# Side-chain swaps in a nanobody designed against a molybdopterin synthase subunit

The target is the sulfur carrier subunit of molybdopterin synthase from Alteromonadaceae. The site spans a largely hydrophobic strand surface, neighbouring helices and loops, and the C-terminal tail.

Target sequence: MKITIKTFAQTREITKTPSLELDVEEKATVASVMAKLQERDENWSLALDTSVLTACNHQLCEKDMVLCDGDEVAFFPPVTGG

Starting nanobody (VHH): EVQLVESGGGVVQPGGSLRLSCAASGFVSSNVVMYWYRQAAGIERELIAAIDDDGEAFYVDSVKGRFTISRDNSENTMYLQMNSLRAEDTGLYYCARLDYGPGGGYGDATSIWGQGTLVTVSS

Structure prediction before any mutation:
Amino acid sequence: MKITIKTFAQTREITKTPSLELDVEEKATVASVMAKLQERDENWSLALDTSVLTACNHQLCEKDMVLCDGDEVAFFPPVTGG
Amino acid sequence: EVQLVESGGGVVQPGGSLRLSCAASGFVSSNVVMYWYRQAAGIERELIAAIDDDGEAFYVDSVKGRFTISRDNSENTMYLQMNSLRAEDTGLYYCARLDYGPGGGYGDATSIWGQGTLVTVSS
Repeated sequence: MKITIKTFAQTREITKTPSLELDVEEKATVASVMAKLQERDENWSLALDTSVLTACNHQLCEKDMVLCDGDEVAFFPPVTGG
Repeated sequence: EVQLVESGGGVVQPGGSLRLSCAASGFVSSNVVMYWYRQAAGIERELIAAIDDDGEAFYVDSVKGRFTISRDNSENTMYLQMNSLRAEDTGLYYCARLDYGPGGGYGDATSIWGQGTLVTVSS
């Protein structure tokens, strides 16, 4: 199935990739997609550490969310506690 | 040395509306995500909405359709329009952003938080 990956702010700057389409297995999760992206290169590995925030179709989501064909998955920077 | 100041909190009846503001002072940075968090008594602070520098907005399910996040980069201000307020929305609302260092990654970043503005929804 195909999904769209979007990155924002510092995540976009680190990966230098605002958007891409990705072919993934049926029933892929946000976590499995992150793992696949982290294998692309060091920049993706750096950008998608475990603290990154994730959204599916403009709704903030957990990393165990199961994806559907045509879903948009967004990654953007965490905010750590103050 | 960025500082964030929230305003617009108050007391409203269920079904009412409030508009929160988050003004940034001291610094101007582009290409950052800004966030709204809320904290109810006895609960950990929870992320409720985020907006990127291009105005693309993201929400948790409990507020999607009722709250609208927006930003005005020329004024360094973010807003949260809260409609159809419920008792469960009562809490301290914080804005936040992450200031990045010149390097890569998030390890050099500094989290900047406001002091919060109180929203009370009571009948």

Residues are numbered sequentially along each chain, without an antibody numbering scheme. None of these binders has been made or assayed, and all structures and outcomes are computed.

## Step 1. N31D

Binding is evaluated for N31D, which is predicted to hurt it. In CDR1, N31 hydrogen-bonds to target E13, whereas the variant cannot be placed reliably. Repulsion between two carboxylates may contribute in this background. The starting design is retained.

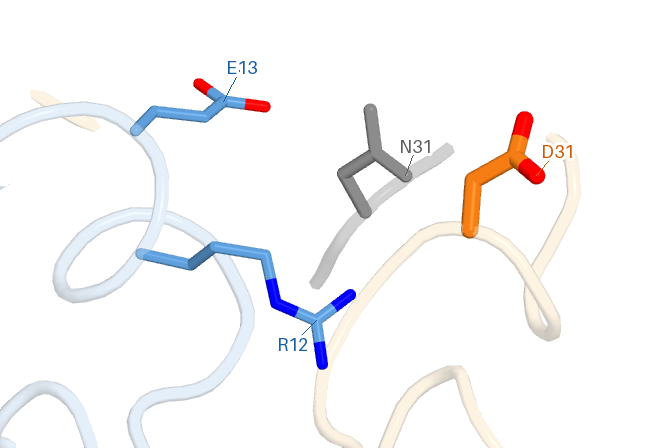
N31D is shown near target R12 and E13, with the old side chain gray, the new one orange and target residues blue. Here and below, any dashes link polar atoms that lie close in one sampled model; the text counts only contacts that most of the models share.

## Step 2. Y35M/D52F/D53R

Checked computationally, Y35M/D52F/D53R looks like a large downgrade and is dropped. Binder Y35 packs against target L53, F76 and V79 and hydrogen-bonds to the P77 backbone. In CDR2, D52 touches target F8 and D53 forms a salt bridge with target R12. The variant has no dependable pose. Lost aromatic packing and an arginine facing R12 are plausible causes, but the swaps cannot be separated.

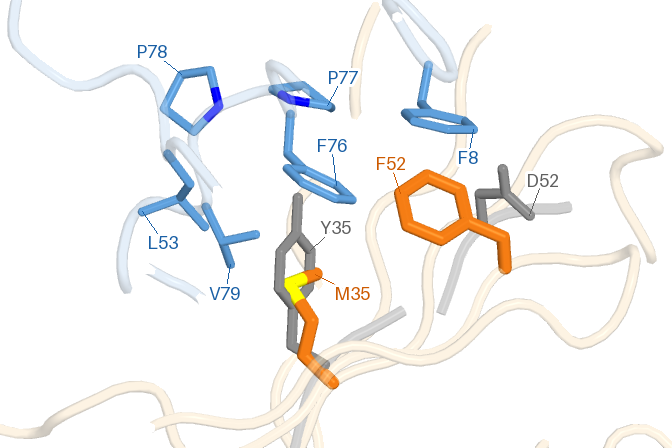
Y35M and D52F are shown with target F8, L53, F76 and P77 to V79.

## Step 3. D54E

If D54E is introduced, predicted binding is essentially unchanged, and the swap is not kept. The CDR2 aspartate forms a salt bridge with target R12, while the longer glutamate makes no persistent contact. That bridge therefore seems dispensable, perhaps because binder D53 also pairs with the arginine.

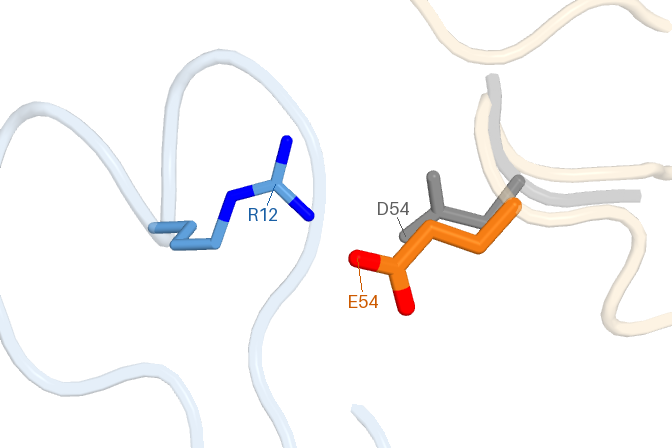
D54E is shown with target R12.

## Step 4. V32K

V32K is classed as roughly neutral for predicted affinity and is set aside. In CDR1, valine only grazes target A9, whereas lysine packs against it and forms a salt bridge with target E13. Packing also appears at target Q59 and V79. However, binder N31 loses its bond to E13 and binder Y106 leaves target P78, so gains and losses may cancel.

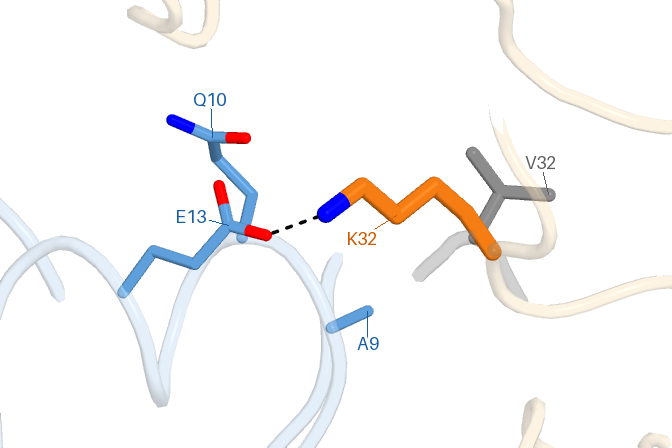
V32K is shown with target A9, Q10 and E13.

## Step 5. V33R

Evaluation of V33R predicts severe harm to binding, so valine stays. This CDR1 residue rests on target F76, and with arginine no reliable complex emerges. A long, charged side chain probably fits poorly against this hydrophobic surface.

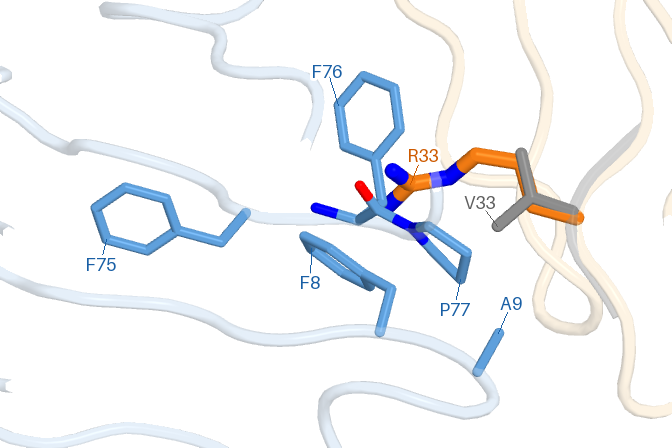
V33R is laid onto the earlier design's pose, beside target F8, A9, F75, F76 and P77.

## Step 6. F58D

In silico, F58D looks like a major downgrade and is rejected. The CDR2 phenylalanine lies among target F8, A55, H58, L60, A74 and F76, while the variant's placement is uncertain. Aspartate presumably leaves this broad patch unfilled and brings a charge that is costly to bury.

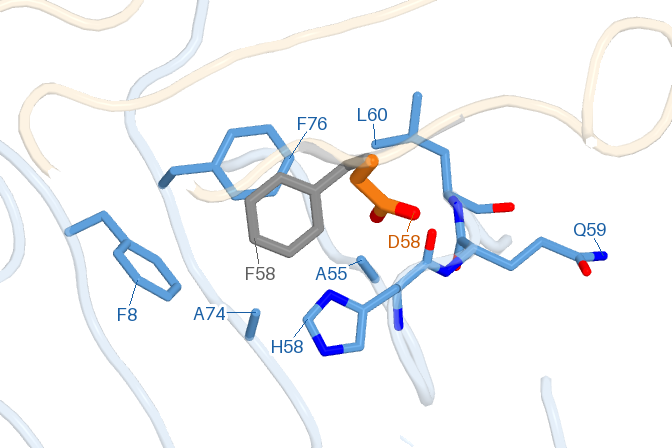
F58D is overlaid on the earlier design's pose, among target residues including F8, A55, H58, L60 and F76.

## Step 7. D52T

With D52T introduced, the predicted verdict is improvement, and this becomes the best design so far. Both side chains pack against target F8, but threonine is uncharged and carries a methyl group, which probably suits an aromatic neighbour better. Binder D54 now also reaches target F8, and binder Y100 reaches target A9.

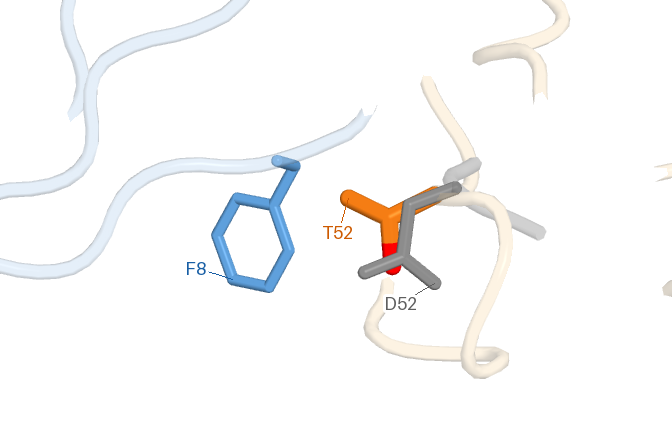
D52T is shown with target F8.

## Step 8. D54H

D54H is classed as reducing predicted affinity relative to the D52T design, which stands. Aspartate here lies against target F8, whereas histidine hydrogen-bonds to target R12. Binder S111 gains packing on target T80, and binder Y100 loses target A9. Removing a negative charge near the arginine may cost more than the new bond returns.

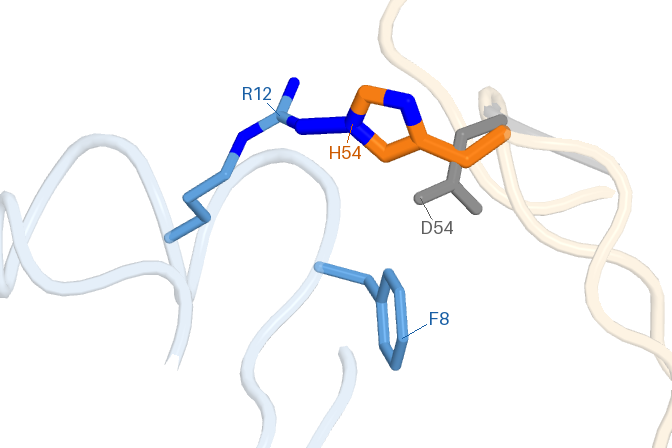
D54H is shown with target F8 and R12.

## Step 9. T52W

Binding is evaluated for T52W, which is predicted to weaken it greatly, so threonine remains. T52 sits against target F8, but the tryptophan variant finds no convincing pose. There may be too little room for a large ring, a reading consistent with the combination containing D52F in step 2.

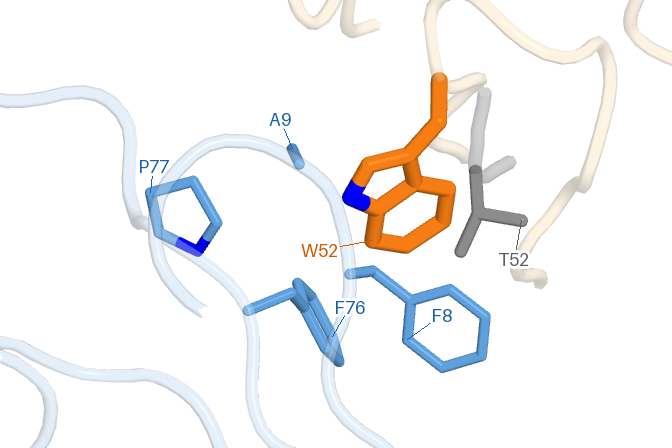
T52W is shown with target F8, A9, F76 and P77.

## Step 10. F58H/G104M/S111V

Checked in silico, F58H/G104M/S111V looks like a downgrade and is discarded. The binder's new histidine keeps contact with target A55, H58, L60 and F76 but loses F8 and A74. In CDR3, G104 brushes target L46, while methionine finds no stable partner. S111, only lightly touching target V79 and T80 in this model, gives way to a valine packed against V79.

Framework contacts from L47 to target L53 and from K64 to the target N57 backbone also disappear. Reduced packing at binder position 58 is a plausible cause, though it is not isolated.

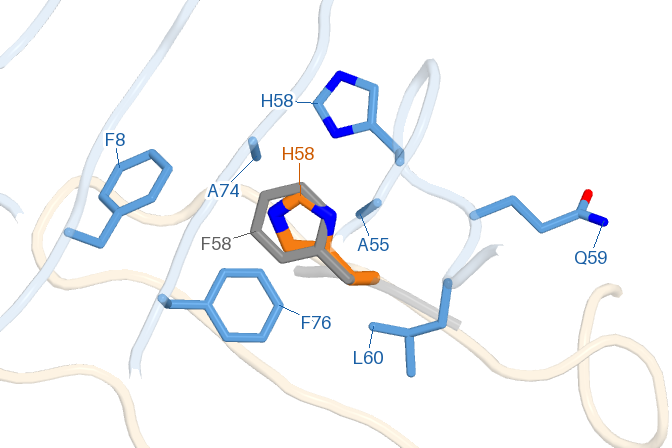
F58H is shown among target residues including F8, A55, H58, L60, A74 and F76.

## Step 11. S29Y/N31D/D54E

If S29Y/N31D/D54E is introduced, binding is expected to improve, and all three swaps join D52T in the best design so far. Binder position 29 has no lasting target contact before or after. D31 gives up the hydrogen bond to target E13 and only skims A9 and R12. Binder position 54 trades packing on target F8 for a salt bridge with R12, and binder K64 loses its bond to the target N57 backbone.

Extra negative charge near R12 may help. Yet on the starting design N31D alone is unfavorable and D54E neutral, so the benefit appears to depend on context and cannot be assigned to one swap.

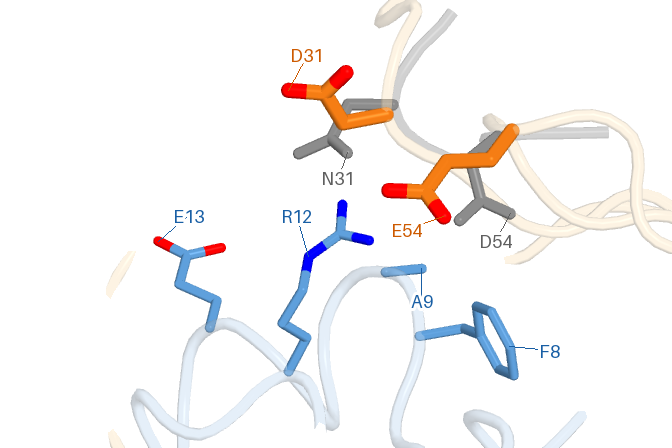
N31D and D54E are shown with target F8, A9, R12 and E13.

## Step 12. T52D

The reversion T52D is computed to be strongly affinity-reducing and is not adopted. Threonine here contacts target F8 and F76, while restoring aspartate leaves the pose unresolved. The starting design accommodates D52, so its charge may be harder to tolerate now that the binder also carries D31 and E54.

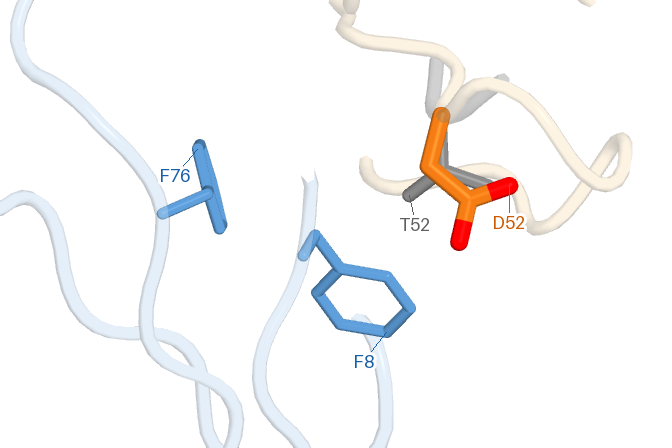
T52D is shown with target F8 and F76.

## Step 13. S111L

Evaluation of S111L predicts a large loss of binding, and serine is kept. In the best design so far, S111 packs against target T80 and hydrogen-bonds to its backbone and side chain. Leucine has no hydroxyl and rests on target V79 instead.

Binder V33 and W113 lose packing on target F76 and V79 respectively, and binder Y106 loses its bond to the target A47 backbone. New contacts with target Q59 and Q10 apparently cannot offset these losses.

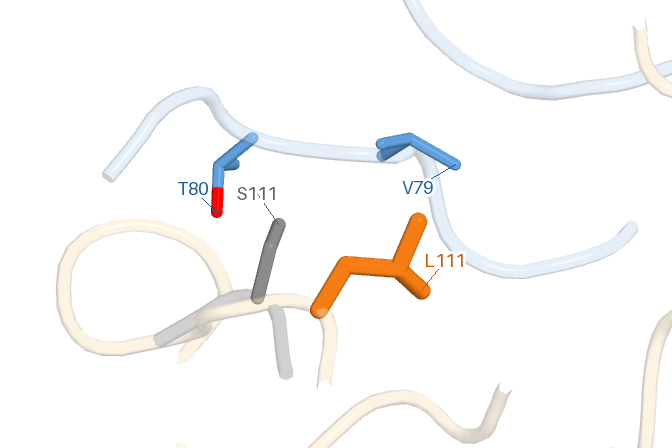
S111L is shown with target V79 and T80.

## Step 14. Y106L

Modelled binding makes Y106L look like a downgrade, so tyrosine stays. This CDR3 residue packs against target Q10, I14, A47, D49, P77 and P78, and hydrogen-bonds to T11 and the A47 backbone. Leucine touches target Q10, I14, T50 and P77 but makes neither bond. Although the framework gains contacts with target N57 and Q59, the pocket seems to prefer a ring with a polar tip.

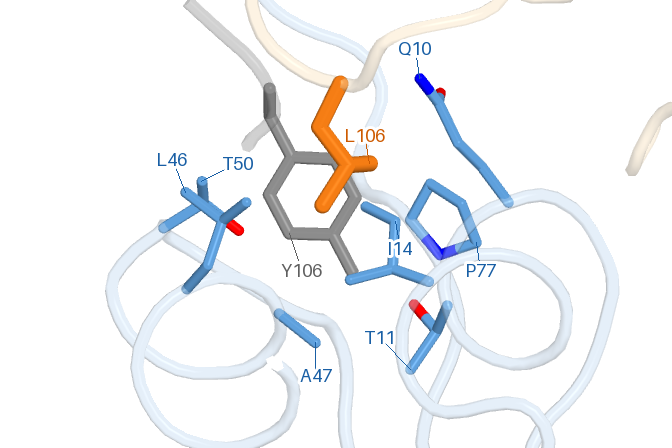
Y106L is shown with target Q10, T11, I14, L46, A47, T50 and P77.

## Step 15. A57V

If A57V is introduced, the predicted verdict is improvement, and the swap is carried forward. This CDR2 position hydrogen-bonds to target H58 through its backbone both before and after, and binder D61 gains packing on target Q59. These contacts do not readily explain the gain, although β-branched valine may steady the extended backbone.

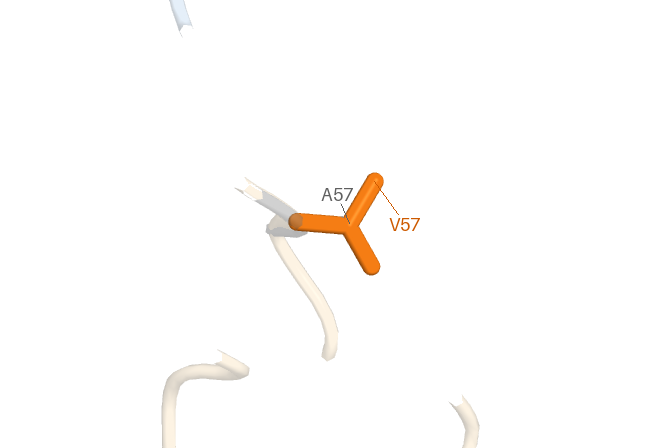
A57V is shown with no target residue close enough to be drawn.

## Step 16. E56D/L98A/S111R

E56D/L98A/S111R is classed as lowering predicted affinity and is not retained. Binder position 56 keeps its contact with target F8 and no longer sits near the like charge of target E72, while binder position 98 still touches target P77. Arginine at 111 packs against target T80 but loses serine's hydrogen bonds to it and the contact with V79.

Binder W113 also loses its bond to target T80 and binder V33 leaves target F76, although binder Y106 gains target D49. A looser hold on the tail would echo step 13, but the three effects are confounded.

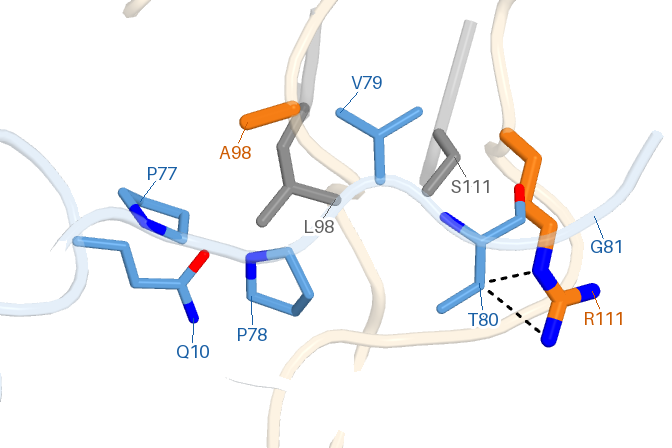
S111R and L98A are shown with target Q10 and P77 to G81.

## What the predictions favor for this target

The best design overall comes from step 15 and carries S29Y/N31D/D52T/D54E/A57V. Its predicted binding is far better than that of the starting design, and its interface is modelled with confidence.

Final sequence: EVQLVESGGGVVQPGGSLRLSCAASGFVYSDVVMYWYRQAAGIERELIAAITDEGEVFYVDSVKGRFTISRDNSENTMYLQMNSLRAEDTGLYYCARLDYGPGGGYGDATSIWGQGTLVTVSS

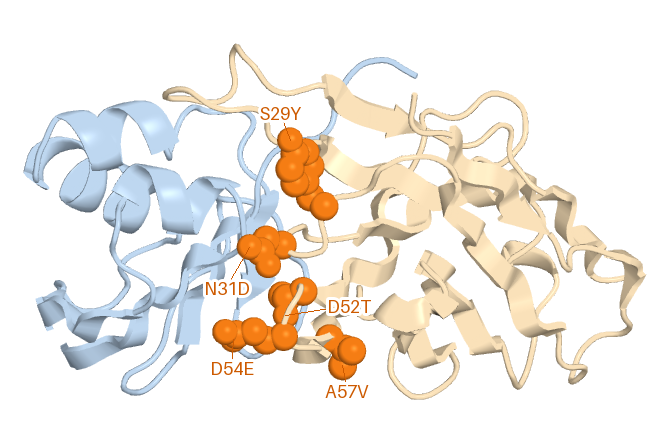
The final complex is shown with the target pale blue, the binder pale orange and side chains that differ from the start as orange spheres.

The predictions favor a hydrophobic centre, with binder F58 and Y35 covering the surface around target F76, and compact, uncharged residues at 33 and 52. Beside it, the backbones of binder V57 and Y59 bond to the target loop around H58, with valine preferred to alanine at 57.

Polar contacts surround this centre. Binder Y106 bonds to target T11 and A47, while the small hydroxyl side chain of S111 joins W113 in holding the target's tail at T80. Acidic residues appear to suit the region facing target R12, although the final model retains only the salt bridge from binder D53.

The swaps to avoid, on these predictions, put charge at binder positions 33, 52 or 58, add bulk at 52, or replace the hydrogen-bonding side chains at 106 and 111 with purely hydrophobic ones. Peripheral positions such as 31 and 54 are best judged together with their neighbours.